# Fitting a minibinder to a Serratia response regulator

A tryptophan in a loop near the end of the chain marks this site on a Serratia response regulator transcription factor. Around it lie prolines, leucines and an arginine, faced by two helices of a 70-residue minibinder.

Target sequence: MLLPNHTATNTRDQEPTRPPLLPPQLSARLTPTERIIMQALLSGQELTAIAWKLHRDIRTISSHKQRAMARLALTSNAMLYALGALLGPPLPAEIAARRQLLAPRERLVLNALLNGHCVTDIAHQQRRSVKTVSYQKRQLMQKLGLKSEVGLFALEPQQARALMADWSGWSEPAIAG

Starting binder: DDERRRRRERRRELEAFEQYFEASFRWFSSYFRAAAASGDSGSVESALFLLEQFLKFMQKLFKEFAKELQ

Folding the sequences together gives this model.
């Protein structure tokens, strides 16, 4: 829930209007609760924030997420983030330039994330601790000015499309009974 | 009678399908408009990618529907 806006705000950086993040062709078979959760996730919100806003146990929110992902044929969090990036607005062009600021290890972590690997996979593949890879992920996101993994995929939409190339999550229309 | 009930059910199914297509077209129109307004070619490519995936799904659905009419 947004805090009430009691005064005029100087927030001038509104992005161009986009349609709802969860198109009707995907939401047709989701429950109302699943739609709320998926729209929040696709926009880059974290499970803990969603649970807090909905006043629900994080495990309940996670269950709804897993069911919704199954219905949308999203078999990994990387696919979820890629879909959010494809549905959302582009990142400002200067974000790509910020990649130059990443340390070599941070670039390796970024590339692995964009290839669909989670932190645990990356740690195993690079023979490093999960703690170290998690730290490098936080550092690279901070340097890029990004708050979510949806933002990472928005950095390279071609990679998001590649990850989703065989995706088939479209839903038949719901028939009112 | 049973024939009247069958006709009402079929009509509701057709109306639901029509509403689904109308909502889908409206969504894609809005999405393409926003992508074009952004001036970003990657956004247009992403919109085309999603439309292509959706059209493949619709083609499959129509093929199954036509098969049932046989």
């Amino acid at each position: 829930m947004l805090l009430p806006n009691h005064t005029a705000t100087n927030t001038r950086d509104q992005e161009p209007t986009r349609p709802p993040l969860l198109p009707p062709q995907l939401s047709a078979r989701l429950t109302p609760t699943e739609r709320i959760i998926m729209q929040a996730l696709l926009s880059g919100q974290e499970l803990t924030a969603i649970a807090w806003k909905l006043h629900r146990d994080i495990r309940t929110i996670s269950s709804h997420k897993q069911r919704a992902m199954a219905r949308l044929a999203l078999t990994s969090n990387a696919m979820l983030y890629a879909l959010g990036a494809l549905l959302g607005p582009p990142l400002p062009a200067e974000i790509a330039a910020r990649r130059q600021l990443l340390a070599p290890r941070e670039r390796l972590v970024l590339n692995a994330l964009l290839n669909g690997h989670c932190v645990t996979d990356i740690a195993h593949q690079q023979r490093r601790s999960v703690k170290t890879v998690s730290y490098q992920k936080r550092q690279l996101m901070q340097k890029l000015g990004l708050k979510s993994e949806v933002g990472l995929f928005a950095l390279e939409p071609q990679q998001a499309r590649a990850l989703m190339a065989d995706w088939s999550g479209w839903s038949e229309p719901a028939i009112a009974g | 009678d049973d024939e009247r009930r069958r006709r009402r059910e079929r009509r509701r199914e057709l109306e639901a399908f029509e509403q689904y297509f109308e909502a889908s077209f409206r969504w894609f129109s809005s999405y393409f408009r926003a992508a074009a307004a952004s001036g970003d070619s990657g956004s247009v490519e992403s919109a085309l990618f999603l439309l292509e995936q959706f059209l493949k799904f619709m083609q499959k659905l129509f093929k199954e529907f036509a098969k049932e009419l046989q």

All structures and binding outcomes here come from computer prediction, with nothing measured at the bench. Each mutant is made from the template, the best binder so far, and replaces it only if predicted to do better.

## Helix 2 and the patch around target Leu86

Problem: Ala34→Leu changes a residue that grazes target Thr17, and Phe49→Ile replaces a ring resting on target Leu86, Arg161, Met164 and Ala165. How does this mutant stack up against the template?

Solution: Far behind in predicted binding, with no reliable pose. Isoleucine may be too short to span the patch, though Leu34 could also be responsible.

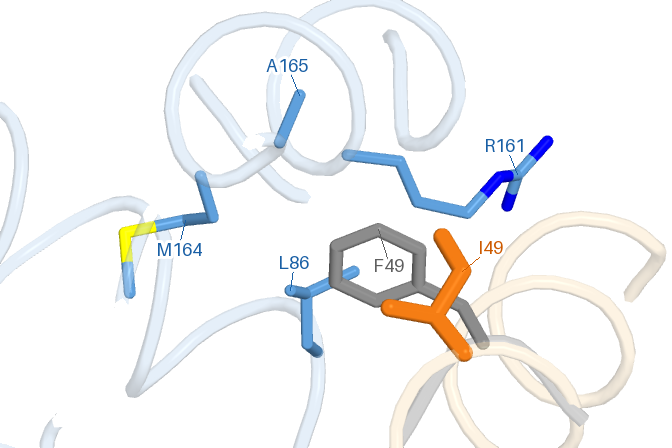
Phe49→Ile overlaid on the template pose by target Leu86, Arg161, Met164 and Ala165, with the old side chain gray, the new one orange and the target blue. These views use one predicted model apiece and draw its polar contacts as dashes; only those that persist from model to model count as bonds in the text.

Problem: Phe49→Met changes the same ring, and Phe54→Leu replaces one packed against target Gln25 and Trp170. Should we expect improvement?

Solution: No, expect a steep decline, with the binder's placement uncertain. Both replacements are hydrophobic, so the loss of one or both flat rings may be what matters.

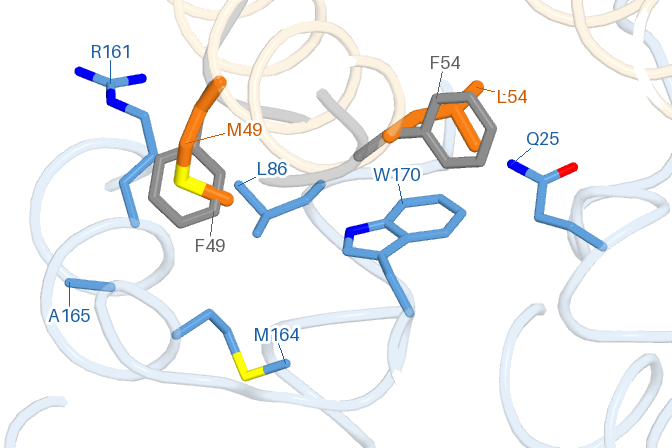
Phe49→Met and Phe54→Leu with target Gln25, Leu86, Met164 and Trp170.

Problem: Leu50 packs against target Leu86. Does Leu50→Pro weaken the interaction?

Solution: Yes, predicted binding falls sharply, and no convincing complex emerges. Proline lacks the backbone NH that a helix needs, so it probably distorts helix 2.

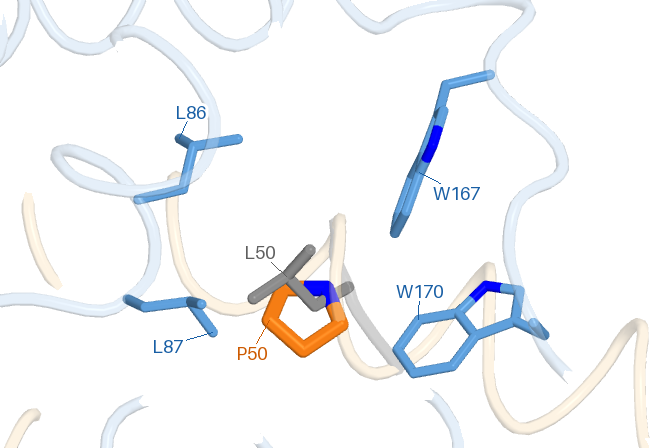
Leu50→Pro overlaid on the template pose near target Leu86 and Trp170.

## The target's tail and Gln25

Problem: Ala16, in helix 1, brushes target Pro173, Ala174 and Ile175. How does Ala16→Tyr compare with the template?

Solution: It is predicted to trail badly and has no dependable pose. A large ring may crowd the target's tail.

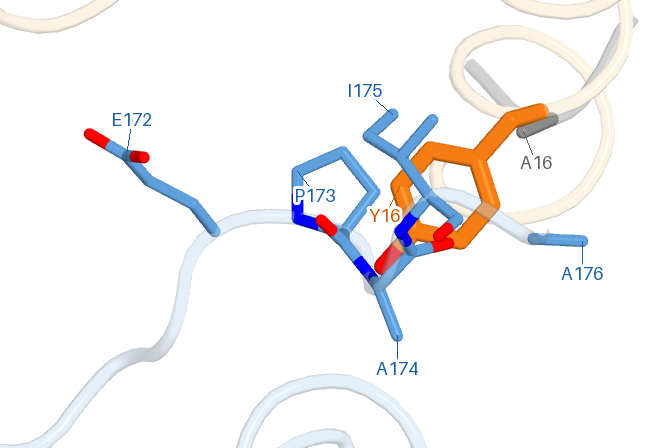
Ala16→Tyr overlaid on the template pose beside target Pro173, Ala174 and Ile175.

Problem: Arg12 skims target Ala176 and Gly177, while Phe54 meets target Gln25 and Trp170. Should Arg12→Gln with Phe54→Tyr help?

Solution: No, a large decline is expected, and the pose becomes uncertain. The added hydroxyl may fit poorly between the chains, but its effect cannot be separated from that of Gln12.

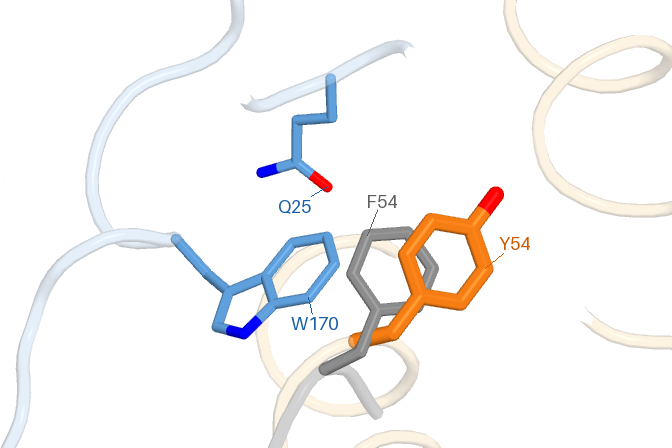
Phe54→Tyr with target Gln25 and Trp170.

Problem: Glu13 lies against target Ile175. Does Glu13→Asp loosen the complex?

Solution: Yes, modelled binding weakens. Asp13 makes no lasting target contact, and binder Leu61 loses target Glu172. The charge is unchanged, which suggests that glutamate's extra methylene provides the reach.

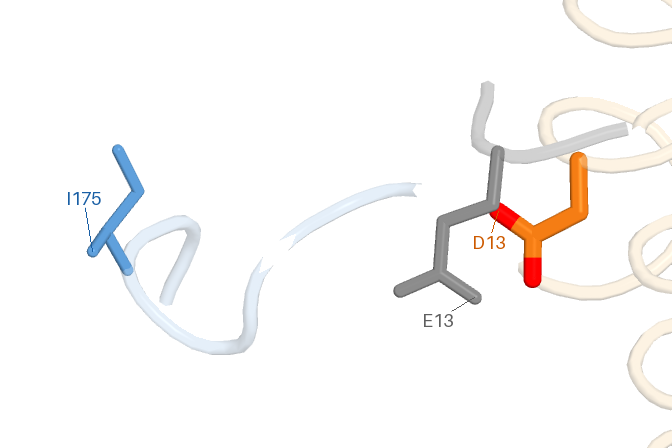
Glu13→Asp beside target Ile175.

Problem: Phe49→Val replaces the ring on the target's Leu86 patch, and Phe54→Gln the ring by target Gln25 and Trp170. Where does this mutant stand?

Solution: Far behind, by prediction, and without a credible pose. One side chain shrinks and the other turns polar, and either could cost hydrophobic packing.

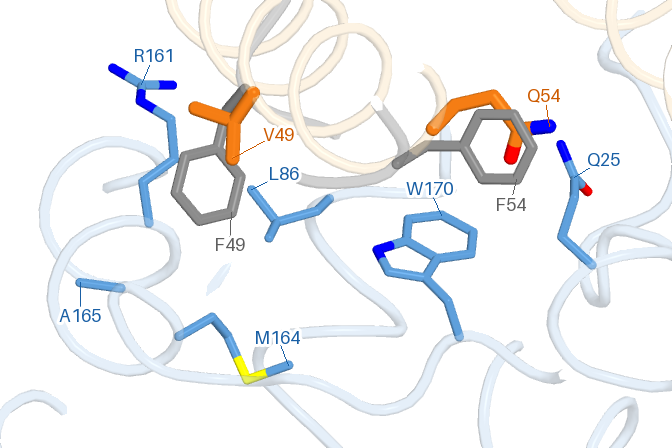
Phe49→Val and Phe54→Gln overlaid on the template pose with target Gln25, Leu86, Met164 and Trp170.

Problem: Ser24 sits against target Gln25. If we introduce Ser24→Gln, should the binder improve?

Solution: No, expect a severe drop, with no settled binding position. The helix may pass too close to the target here for a larger side chain.

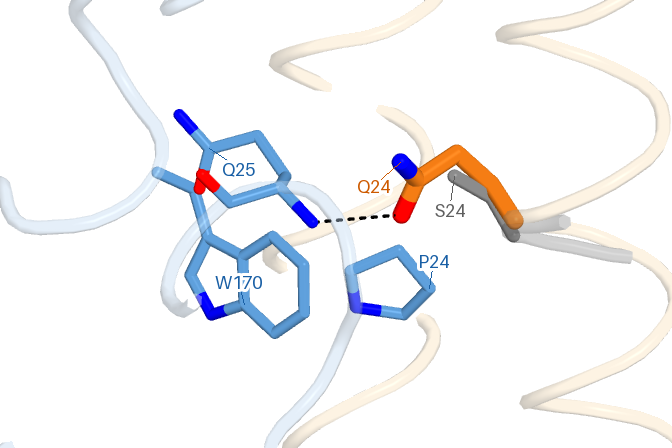
Ser24→Gln near target Pro24, Gln25 and Trp170.

## The target's Trp170 loop and Arg161

Problem: Phe57 covers target Trp170, Ser171 and Glu172. Does Phe57→Ile weaken the interaction?

Solution: Yes, greatly in the prediction, which finds no trustworthy pose. A branched side chain probably lies less well along this loop than a flat ring.

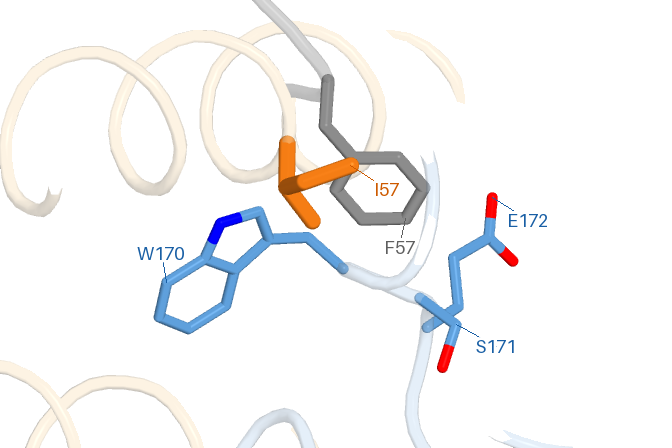
Phe57→Ile with target Trp170, Ser171 and Glu172.

Problem: Gln53 hydrogen-bonds to the backbone of target Ala165 and packs on target Trp170. How does Gln53→Asn stack up?

Solution: It is ahead in predicted binding and becomes the template. Asn53 hydrogen-bonds to target Trp170 and the backbone of target Trp167, while binder Ser46 gains contact with target Leu86. The shorter side chain seems to place the amide where the loop offers two partners.

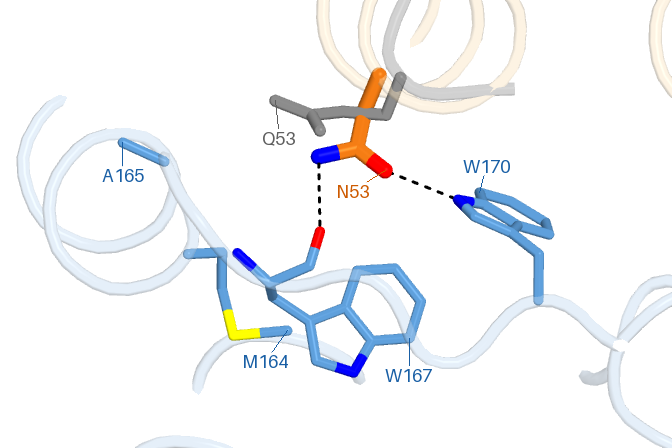
Gln53→Asn among target Ala165, Trp167 and Trp170.

Problem: Tyr31 hydrogen-bonds to the backbone of target Leu86 and packs on target Leu87; Asn53 bonds to target Trp167 and Trp170. Should we expect gains from Tyr31→His with Asn53→Phe?

Solution: No, expect much poorer binding and an unresolved pose. Phenylalanine cannot make the amide's hydrogen bonds, and histidine is shorter than tyrosine, so either may be to blame.

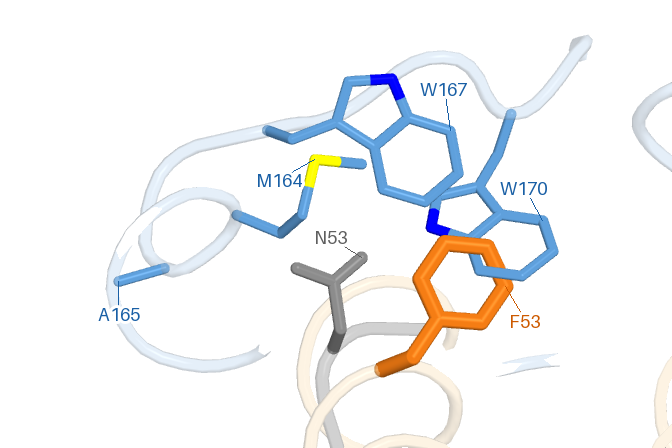
Asn53→Phe overlaid on the template pose near target Trp167 and Trp170.

Problem: Glu45 forms a salt bridge with target Arg161. Does Glu45→Leu weaken the interaction?

Solution: Yes, computed binding drops steeply, with no clear placement. Leucine cannot form the bridge, but that need not be the cause: a hydrophobic side chain may simply suit this polar spot poorly.

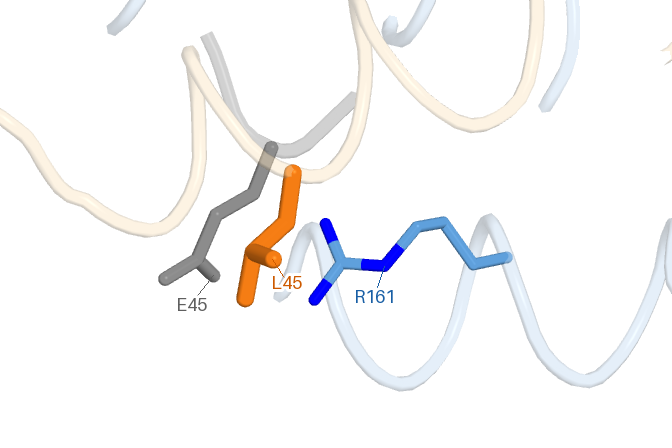
Glu45→Leu beside target Arg161.

## Contacts along both helices

Problem: Ser30 just reaches target Pro19, and Phe54 packs on target Gln25 and Trp170. How does Ser30→Thr with Phe54→Ala compare?

Solution: It is predicted to fall far behind. Thr30 packs on target Arg18 and Pro19, and neighbouring binder residues gain contacts there too. However, Ala54 keeps only target Trp170, and binder Glu13, Phe17 and Tyr20 lose contacts with the target's tail. Removing the ring may let the binder shift, although Thr30 could contribute.

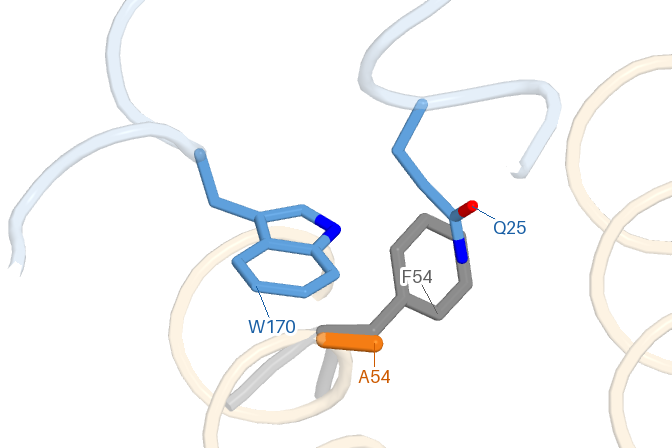
Phe54→Ala with target Gln25 and Trp170, the old binder overlaid on the new pose.

Problem: In this template, Ala16 packs on target Ile175, and Ser24 touches and hydrogen-bonds to target Gln25. Should Ala16→Phe with Ser24→Ile improve the binder?

Solution: No, expect a decline. Phe16 adds contact with target Ala174, and Ile24 still touches target Gln25 but without the hydrogen bond. Despite other gains on helix 1, binder Leu50 loses target Leu86 and Phe54 loses target Gln25. Extra bulk at either position may pry helix 2 away.

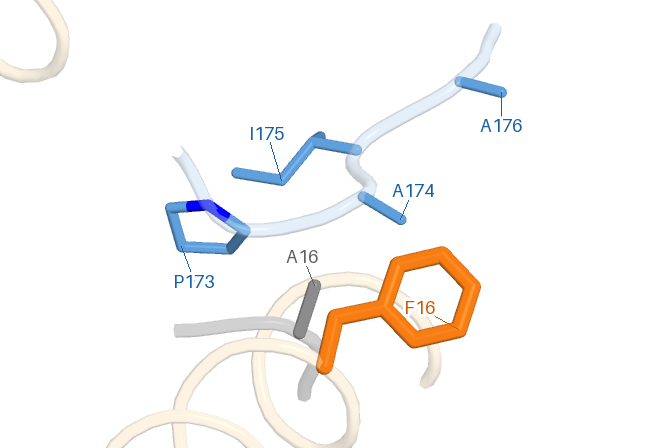
Ala16→Phe beside target Pro173, Ala174 and Ile175.

Problem: Tyr31 holds target Leu86 and Leu87, and Phe54 meets target Gln25 and Trp170. Does Tyr31→Gln with Phe54→Tyr weaken binding?

Solution: Yes, a large loss is predicted, and the pose is unreliable. Glutamine probably cannot match tyrosine's reach and packing, but Tyr54 also appeared in an earlier poor mutant, so the cause stays open.

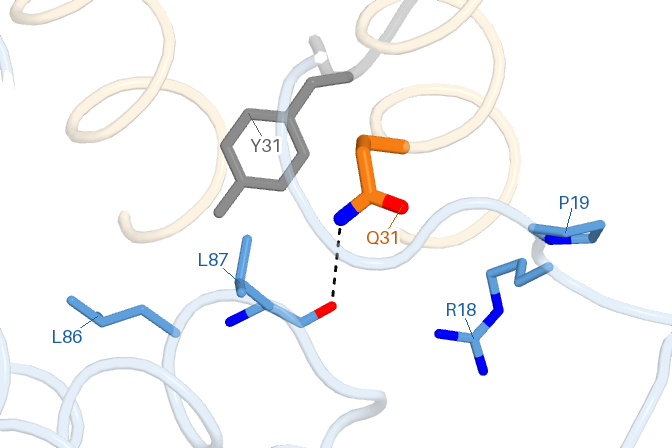
Tyr31→Gln near target Pro19, Leu86 and Leu87.

Problem: Glu45 pairs with target Arg161, and Phe57 lies on target Trp170, Ser171 and Glu172. How does Glu45→Lys with Phe57→His stack up?

Solution: It is predicted to come out ahead, and both mutations are kept. His57 packs on target Trp170 and hydrogen-bonds to the backbone of target Ser171, plausibly because it is both flat and polar. Lys45 hardly meets target Arg161, so the salt bridge appears dispensable. Binder Gly42 gains a backbone hydrogen bond to that arginine, while Ser46 loses target Leu86. Neither mutation can be credited alone.

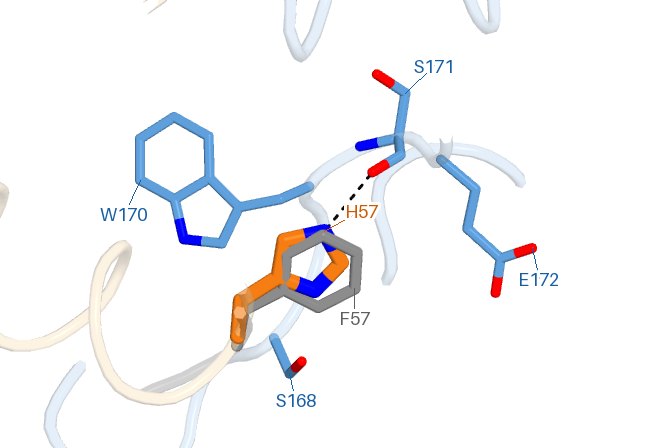
Phe57→His with target Trp170, Ser171 and Glu172.

## The whole interface

The best design carries Glu45→Lys, Gln53→Asn and Phe57→His. Its predicted binding is far better than the starting binder's, and its interface is modelled with confidence.

Final binder: DDERRRRRERRRELEAFEQYFEASFRWFSSYFRAAAASGDSGSVKSALFLLENFLKHMQKLFKEFAKELQ

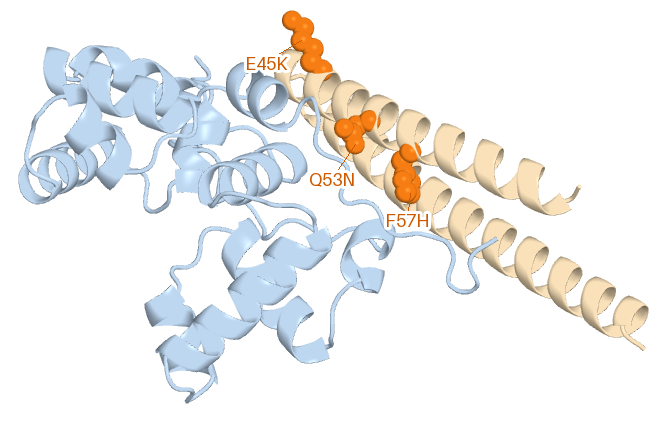
The final complex, with the target pale blue, the binder pale orange and the mutated side chains as orange spheres.

At the target's Trp170 loop, the predictions favor a short amide at binder position 53 and a flat ring at 57, where histidine also bonds to the backbone. They favor keeping Phe49 and Leu50 on the target's Leu86 patch, Tyr31 by target Leu87, and Phe54 between target Gln25 and Trp170, although positions 31, 49 and 54 were only changed alongside others. Binder Tyr20 and Trp27 also make broad contacts but were never varied.

On helix 1, the predictions prefer small residues at 16 and 24, and glutamate's reach at 13. Near target Arg161, they favor hydrogen bonds from binder Gly42 and Ser46, and accept either charge at 45 in the combinations tried. They argue against leucine at 45, proline at 50, and trading the interface rings for aliphatic side chains.